Substitutions in a minibinder against a DinB family protein

The target is a DinB family protein: MSRCAHICLMADYNQWMNAKVYAAAASLPPEELQREQGAFFGSLLGTLNHVMVGDTLWLQRYAKHPAGFPLLDPIRAITPPASLTHPLFAAEDFAAMHAHRQWLDQLIIDWAAAITEADLDHLLDYRNSKGPNRRAFFSLLMHFFNHQTHHRGQASTLLSQAGVDLGDTDLLFRIPNHIEH

The starting minibinder is: MKLSEGVSESIRKAAEKRAPSYRYGFKFAGYDLSNPDDLKKLKKSFYAFLMKYFRKEGLTKEQAEALVEEVFR

Predicted complex (target, then binder):
């Protein structure tokens, strides 16, 4: 499997899982979304906001890649979140948050399909709270999707504790099966 | 539409599929798309998208400009 095919698979898995998590979260009243459950980001809503903020900040950093990535221009236009803990959506705005997640996931899929192997070899310069950084773009994409999966694991636990079953969550279900039916 | 004459159906469909995503994203970012200056920024961005991905398929600058005006009419 090529590096480009790997990135596209992870973008597909990301969308599929977010669709499940957000549909499950939409079944809960706003009080449950924001209830303090002792999670690393407090609540289910806090966890989902953190993933959304992280995705936005990283995509804005990726938009500075020398390839330019015009597909990311709508993300570049967004005012950067003030911090990784600054929520983008309140509980009463969950329907808007859900729609935004759907838009973002489709944008990530379209963008992932446009990345070339040559793009992946680039060392990306970016800044965080500790100053300047320079890391391989492919490795940062691995971090991007791994970060989402890690925190969705936290979200799935909170959902299970709230009595909501996500069903199938394994990456296996998005990997092509080459057995003809 | 004579303005984008010669643009392949596949390129036109790709532009039509993508245009709502650009509208949504720029509106979310705080742009007022009824304001001509804000709409112009969106159009410039969409033009860059078209030229980045469809120039090798024969899309000319003039065709891209026309297609941008059609999809954001």
């Amino acid at each position: 499997m090529s590096r480009c095919a790997h990135i596209c698979l992870m973008a597909d898995y990301n969308q599929w899982m977010n669709a499940k998590v957000y549909a499950a979260a939409a079944s809960l009243p706003p009080e449950e979304l924001q209830r303090e459950q002792g999670a690393f980001f407090g609540s289910l809503l806090g966890t989902l906001n953190h993933v959304m903020v992280g995705d936005t900040l990283w995509l804005q950093r990726y938009a500075k890649h020398p390839a330019g990535f015009p597909l990311l221009d709508p993300i570049r236009a967004i005012t950067p979140p003030a911090s990784l803990t600054h929520p983008l959506f309140a509980a009463e705005d969950f329907a808007a948050m859900h729609a935004h997640r759907q838009w973002l996931d489709q944008l990530i899929i379209d963008w992932a399909a446009a990345i070339t192997e040559a793009d992946l070899d680039h060392l990306l310069d970016y800044r965080n709270s500790k100053g300047p950084n320079r890391r391989a773009f492919f490795s940062l994409l691995m971090h991007f999707f791994n970060h989402q999966t890690h925190h969705r694991g936290q979200a799935s636990t909170l959902l299970s504790q709230a009595g909501v079953d996500l069903g199938d969550t394994d990456l296996l279900f998005r990997i092509p099966n080459h057995i003809e039916h | 539409m004579k303005l984008s004459e010669g643009v392949s159906e596949s390129i036109r469909k790709a532009a039509e599929k993508r245009a709502p995503s650009y509208r949504y994203g720029f509106k979310f970012a705080g742009y007022d798309l009824s304001n001509p200056d804000d709409l112009k920024k969106l159009k410039k961005s969409f033009y860059a998208f078209l030229m980045k991905y469809f120039r090798k398929e024969g899309l000319t600058k003039e065709q891209a400009e026309a297609l941008v005006e059609e999809v954001f009419r």

All structures here, and all verdicts on whether binding rises, falls or holds, are computed rather than measured.

Is G25A likely to strengthen binding? G25, in the binder's first helix, only grazes target P74 and W103. No, the substitution probably weakens binding greatly, and the starting sequence remains the working design. The variant cannot be placed reliably on the target, so there are no contacts to explain the cost of one methyl group.

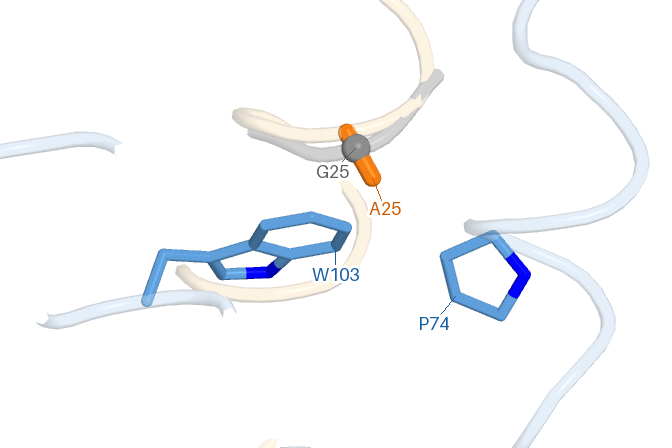
Binder G25A beside target P74 and W103, with the old side chain in gray, the new one in orange and target residues in blue. The close-ups each come from a single predicted structure, whose polar contacts are dashed; the text counts only contacts that most of the models share.

What is the expected binding outcome of F26Y? F26, also in the first helix, rests against target P74. Binding probably improves, and F26Y enters the working design. The tyrosine keeps that contact and also reaches target A77, suggesting that the slightly longer aromatic side chain covers more of this target helix.

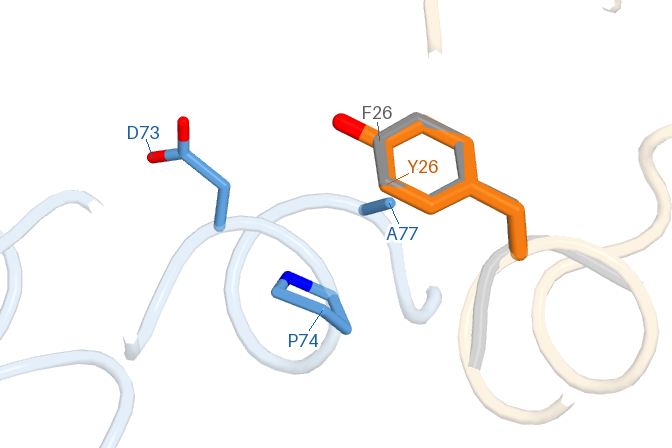
Binder F26Y with target D73, P74 and A77.

With Y26 in place, is G25A a gain or a loss for binding? The glycine still just brushes target P74 and W103. The prediction is a large loss, so glycine stays. Again no dependable bound arrangement emerges, and the neighbouring tyrosine evidently does not rescue the alanine.

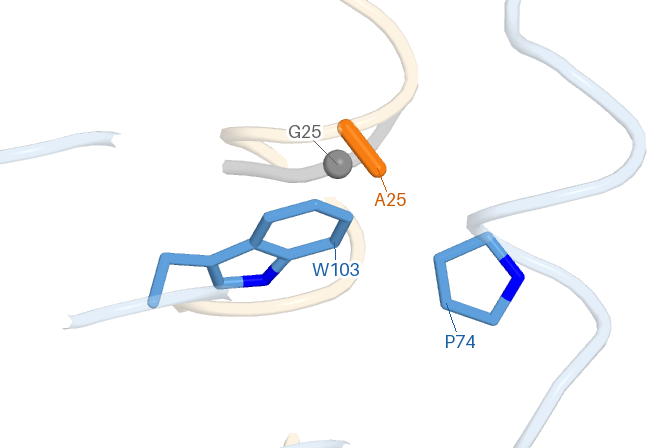
Binder G25A with target P74 and W103.

Does Y22F+Y31F weaken or strengthen the binder's grip? Y22, in the first helix, hydrogen-bonds to the backbone of target P70 and lies against target P74, while Y31, in a binder loop, skims target A77. The pair is predicted to strengthen the grip, and both are carried forward. F22 gives up the hydrogen bond but meets target L71 as well as P74, F31 settles onto target A77, and binder R18 loses its contact with L71. Plain phenyl rings may suit these nonpolar surfaces better, though neither substitution can be credited alone.

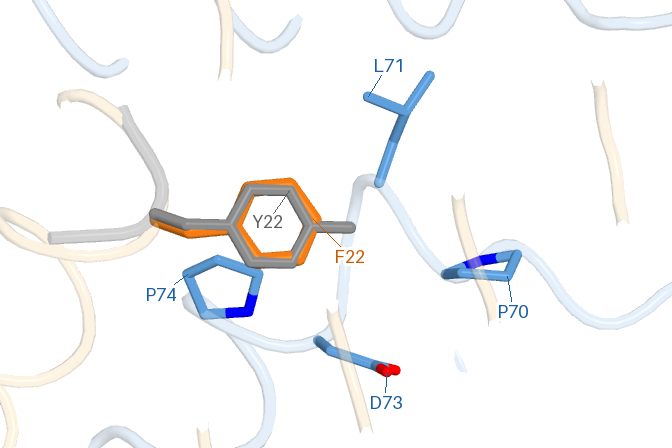
Binder Y22F with target P70, L71, D73 and P74.

Is G25A a gain-of-affinity substitution once F22 and F31 are present? G25 remains at the fringe of target P74 and W103. No, predicted affinity falls sharply, and the working design is unchanged. In this round the alanine does sit against both residues, but binder A29 loses target I78, and binder S45 no longer presses on target D73. The local gain may come at the price of a poorer fit elsewhere.

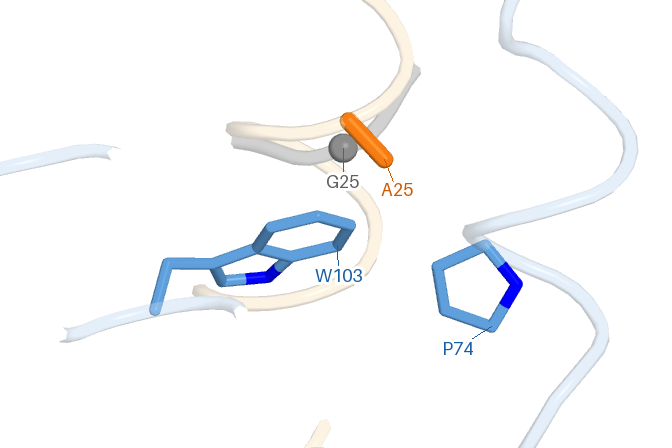
Binder G25A next to target P74 and W103.

Is Y24K likely to strengthen binding? Y24, in the first helix, hydrogen-bonds to target H100 and leans on both H100 and W103. No, it probably weakens binding, so tyrosine stays. Lysine retains the contact with W103 but loses H100 altogether. A flexible chain seems a poor stand-in for a ring that spans two aromatic neighbours and supplies a hydrogen bond.

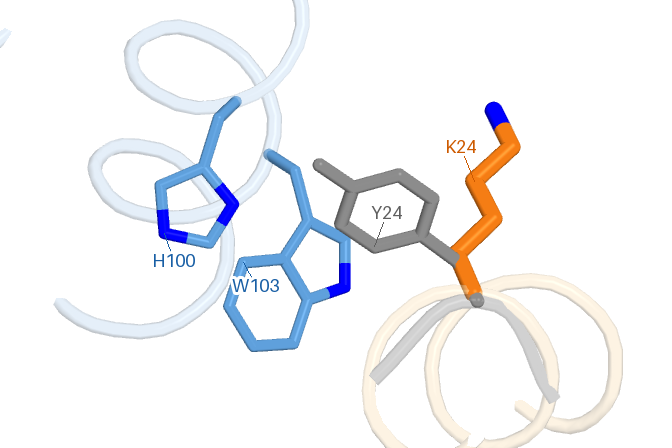
Binder Y24K with target H100 and W103.

What binding outcome is expected from G25F? This puts a large ring in place of the glycine that grazes target P74 and W103. Binding is probably about unchanged, and the substitution is not kept. The ring reaches target P74, I75, H100, W103, L104 and L107. Binder P20 and S21 now lie against W103, but S21 loses its hydrogen bonds to it. New nonpolar contact may offset the lost bonds, and size alone cannot explain why alanine fares so badly here.

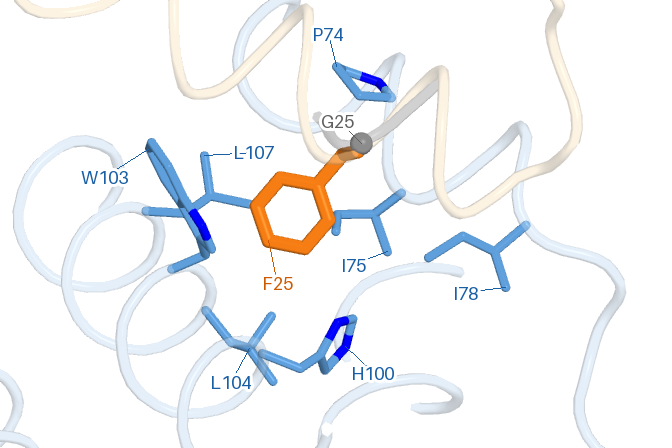
Binder G25F among target P74, I75, I78, H100, W103, L104 and L107.

Would A29W be a gain or a loss for binding? A29, in the first helix, tucks its methyl group against target A77 and I78. It is a heavy predicted loss, and alanine is retained. No trustworthy complex is obtained, plausibly because the indole is too bulky for a spot where the two proteins approach closely.

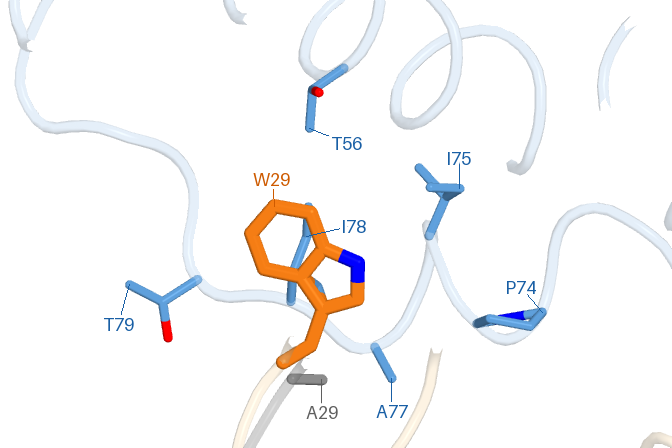
Binder A29W with target T56, P74, I75, A77, I78 and T79.

Does A48K loosen or tighten the binder's hold? A48, in the second helix, sits against target P70. Neither: the modelled hold is essentially the same, and the working design keeps alanine. Lysine preserves the P70 contact and adds a salt bridge to target D73, while binder Y26 loses target A77. These changes may cancel, or the charge pair may be worth little in competition with water.

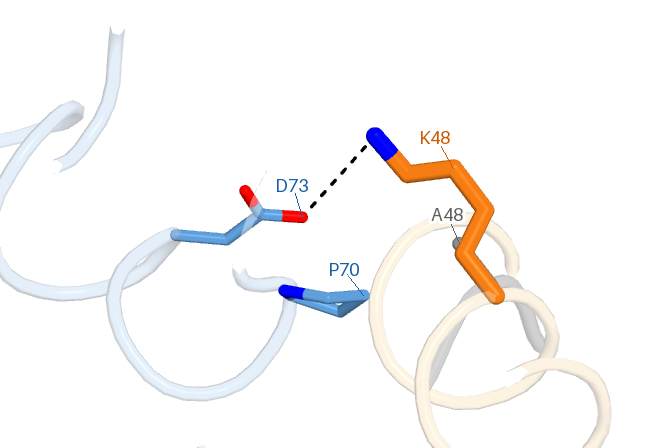
Binder A48K with target P70 and D73.

Does F31I raise affinity? F31 reaches from its binder loop to rest on target A77. No, computed affinity is about the same, and phenylalanine stays. Isoleucine makes only glancing contact with A77, which suggests that this loop contact contributes little.

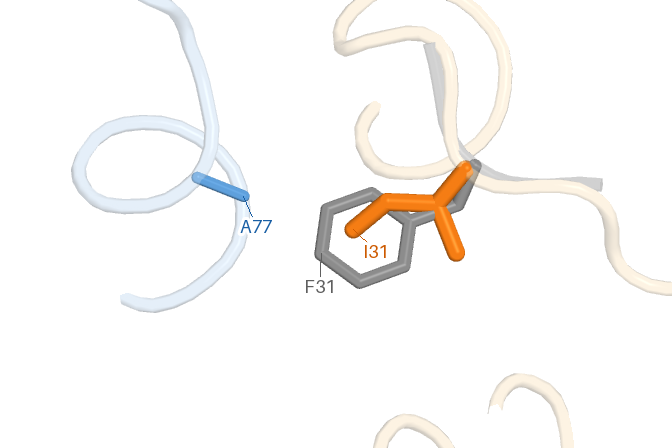
Binder F31I with target A77.

Is A29L likely to strengthen binding? Leucine replaces the alanine nestled against target A77 and I78. No, it probably weakens binding severely, and it is dropped. As with tryptophan, the binder finds no convincing position on the target. Both replacements are hydrophobic, so a shortage of room is the likelier problem.

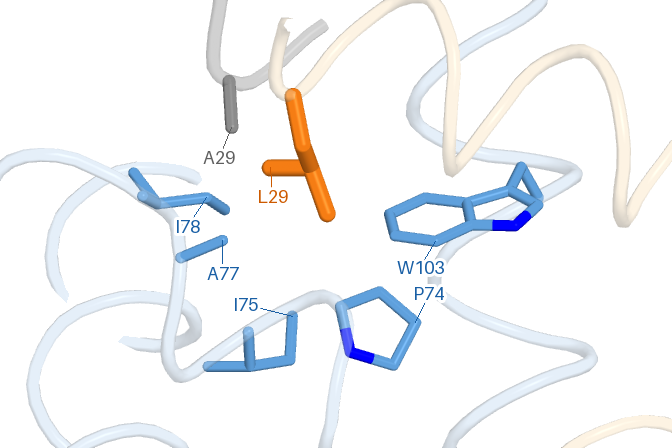
Binder A29L with target P74, I75, A77, I78 and W103.

What is F28N expected to do to binding? F28, in the first helix, fits against target I78, F89 and H100. Binding is probably much diminished, so phenylalanine remains. Asparagine loses F89 and scarcely reaches the other two, and binder F31 comes away from target A77. A short polar amide apparently cannot cover this largely hydrophobic patch.

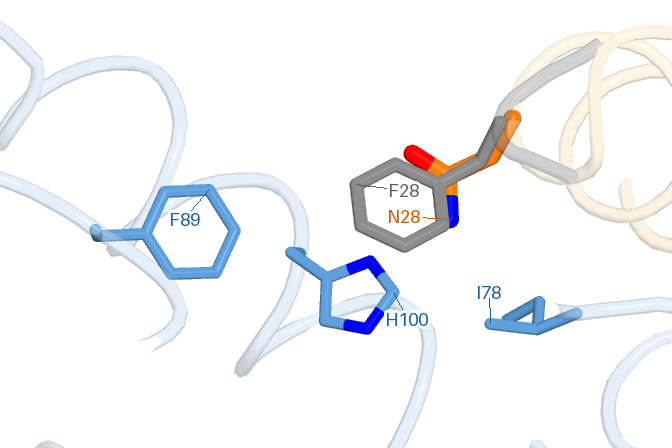
Binder F28N with target I78, F89 and H100.

Is the Y53L variant a gain or a loss? Y53, in the second helix, lies across target L71 and A114. It is a predicted loss of binding, and tyrosine is kept. Leucine makes no lasting contact with the target, and binder Y26 slips off target A77. The shorter side chain probably lacks the reach to bridge the two target residues.

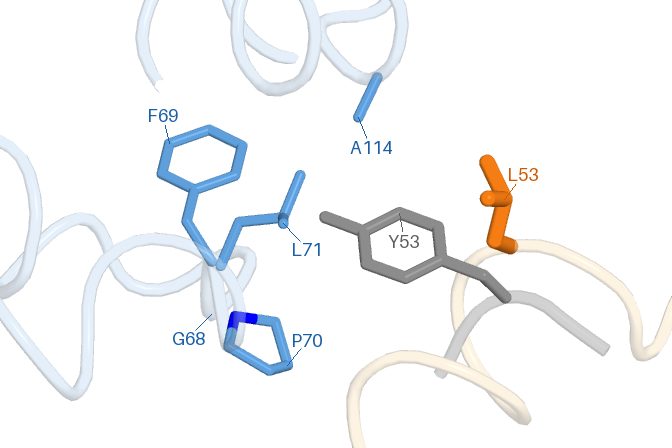
Binder Y53L with target G68, F69, P70, L71 and A114.

Does F28H weaken or strengthen the grip? Here a different ring replaces the phenyl that meets target I78, F89 and H100. The computed grip is far weaker, and the working design stands. The variant has no reliable placement to inspect. Taken with F28N, the result suggests that a ring alone is not enough, and that phenylalanine's size and nonpolar character matter.

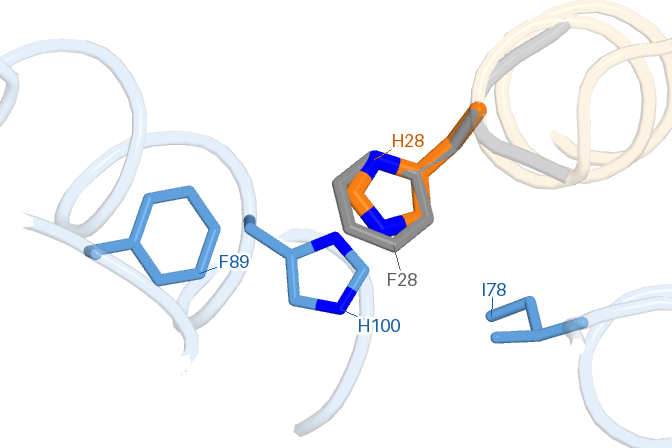
Binder F28H with target I78, F89 and H100.

Is Y26M a gain-of-affinity substitution? Binder Y26 covers target P74 and A77. No, it reduces predicted affinity, so tyrosine stays. Methionine only brushes the two residues. A flat ring often stacks well on proline, which may be what methionine lacks, while tyrosine's added reach may explain its advantage over phenylalanine.

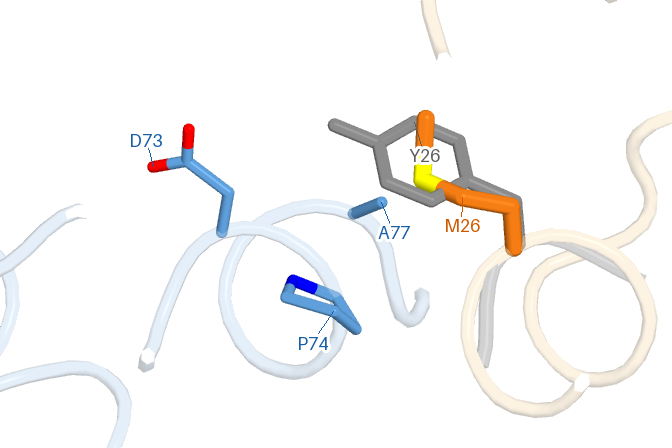
Binder Y26M with target D73, P74 and A77.

Is G25D likely to strengthen binding? Aspartate replaces the first-helix glycine that lightly touches target P74 and W103. No, it probably weakens binding drastically, and glycine is retained. No credible bound structure results. A likely difficulty is burying a negative charge against a mostly nonpolar surface, one that accepts phenylalanine.

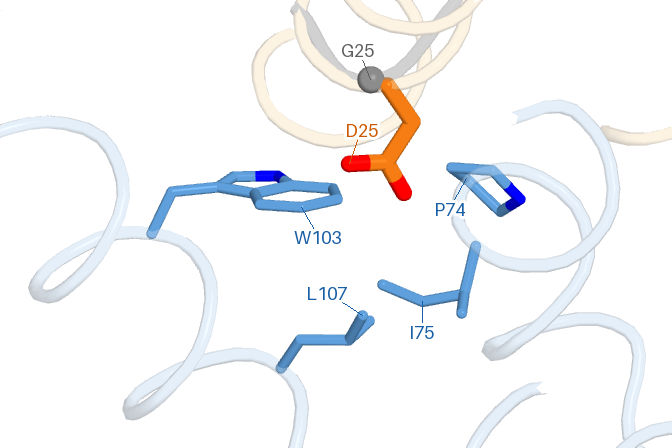
Binder G25D, laid onto the earlier design's pose, with target P74, I75, W103 and L107.

What is the expected binding outcome of R18N? R18, in the first helix, lies against target D110 and forms a salt bridge with it. Binding probably improves, and R18N joins the working design. Asparagine only skims target L71 and D110, but binder K17 now makes the salt bridge to D110. Removing the long arginine may let its neighbour pair more comfortably, although the contacts do not show why the exchange is favorable.

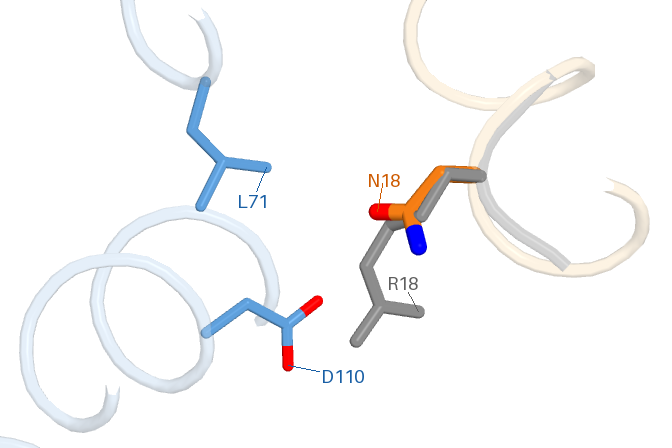
Binder R18N with target L71 and D110.

The best design overall carries R18N+Y22F+F26Y+Y31F. It is predicted to bind far better than the start, with a confidently modelled interface. Its sequence is: MKLSEGVSESIRKAAEKNAPSFRYGYKFAGFDLSNPDDLKKLKKSFYAFLMKYFRKEGLTKEQAEALVEEVFR

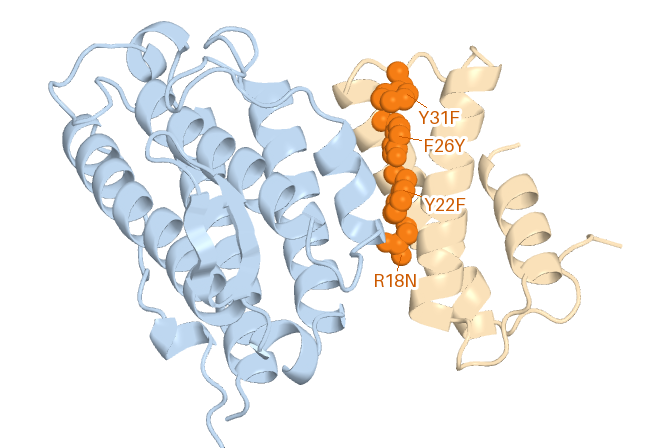
The whole final complex, with the target in pale blue, the binder in pale orange and side chains that differ from the start as orange spheres.

The predictions favor a binder whose first helix presents aromatic side chains to this target. Position 28 prefers phenylalanine against target I78, F89 and H100. Tyrosine suits position 24, against target H100 and W103, and position 26, over target P74 and A77. Phenylalanines at 22 and 31 are favored as a pair, though 31 also accepts isoleucine. Between the rings, position 29 does best as a small alanine, and 25 is safest as glycine, with phenylalanine tolerated.

Around this core, the favored design pairs binder K17 with target D110, has asparagine at 18, and hydrogen-bonds binder S21 to target W103. In the second helix, position 53 prefers tyrosine's reach to target L71 and A114, while lysine at 48 brings no evident benefit. Binder S45, F49 and K52 also contact the target but are untested.

The predictions argue most strongly against alanine or aspartate at binder position 25, bulk at 29 and smaller polar residues at 28. They also disfavor trading the tyrosines at 24, 26 and 53 for the nonaromatic side chains tried there.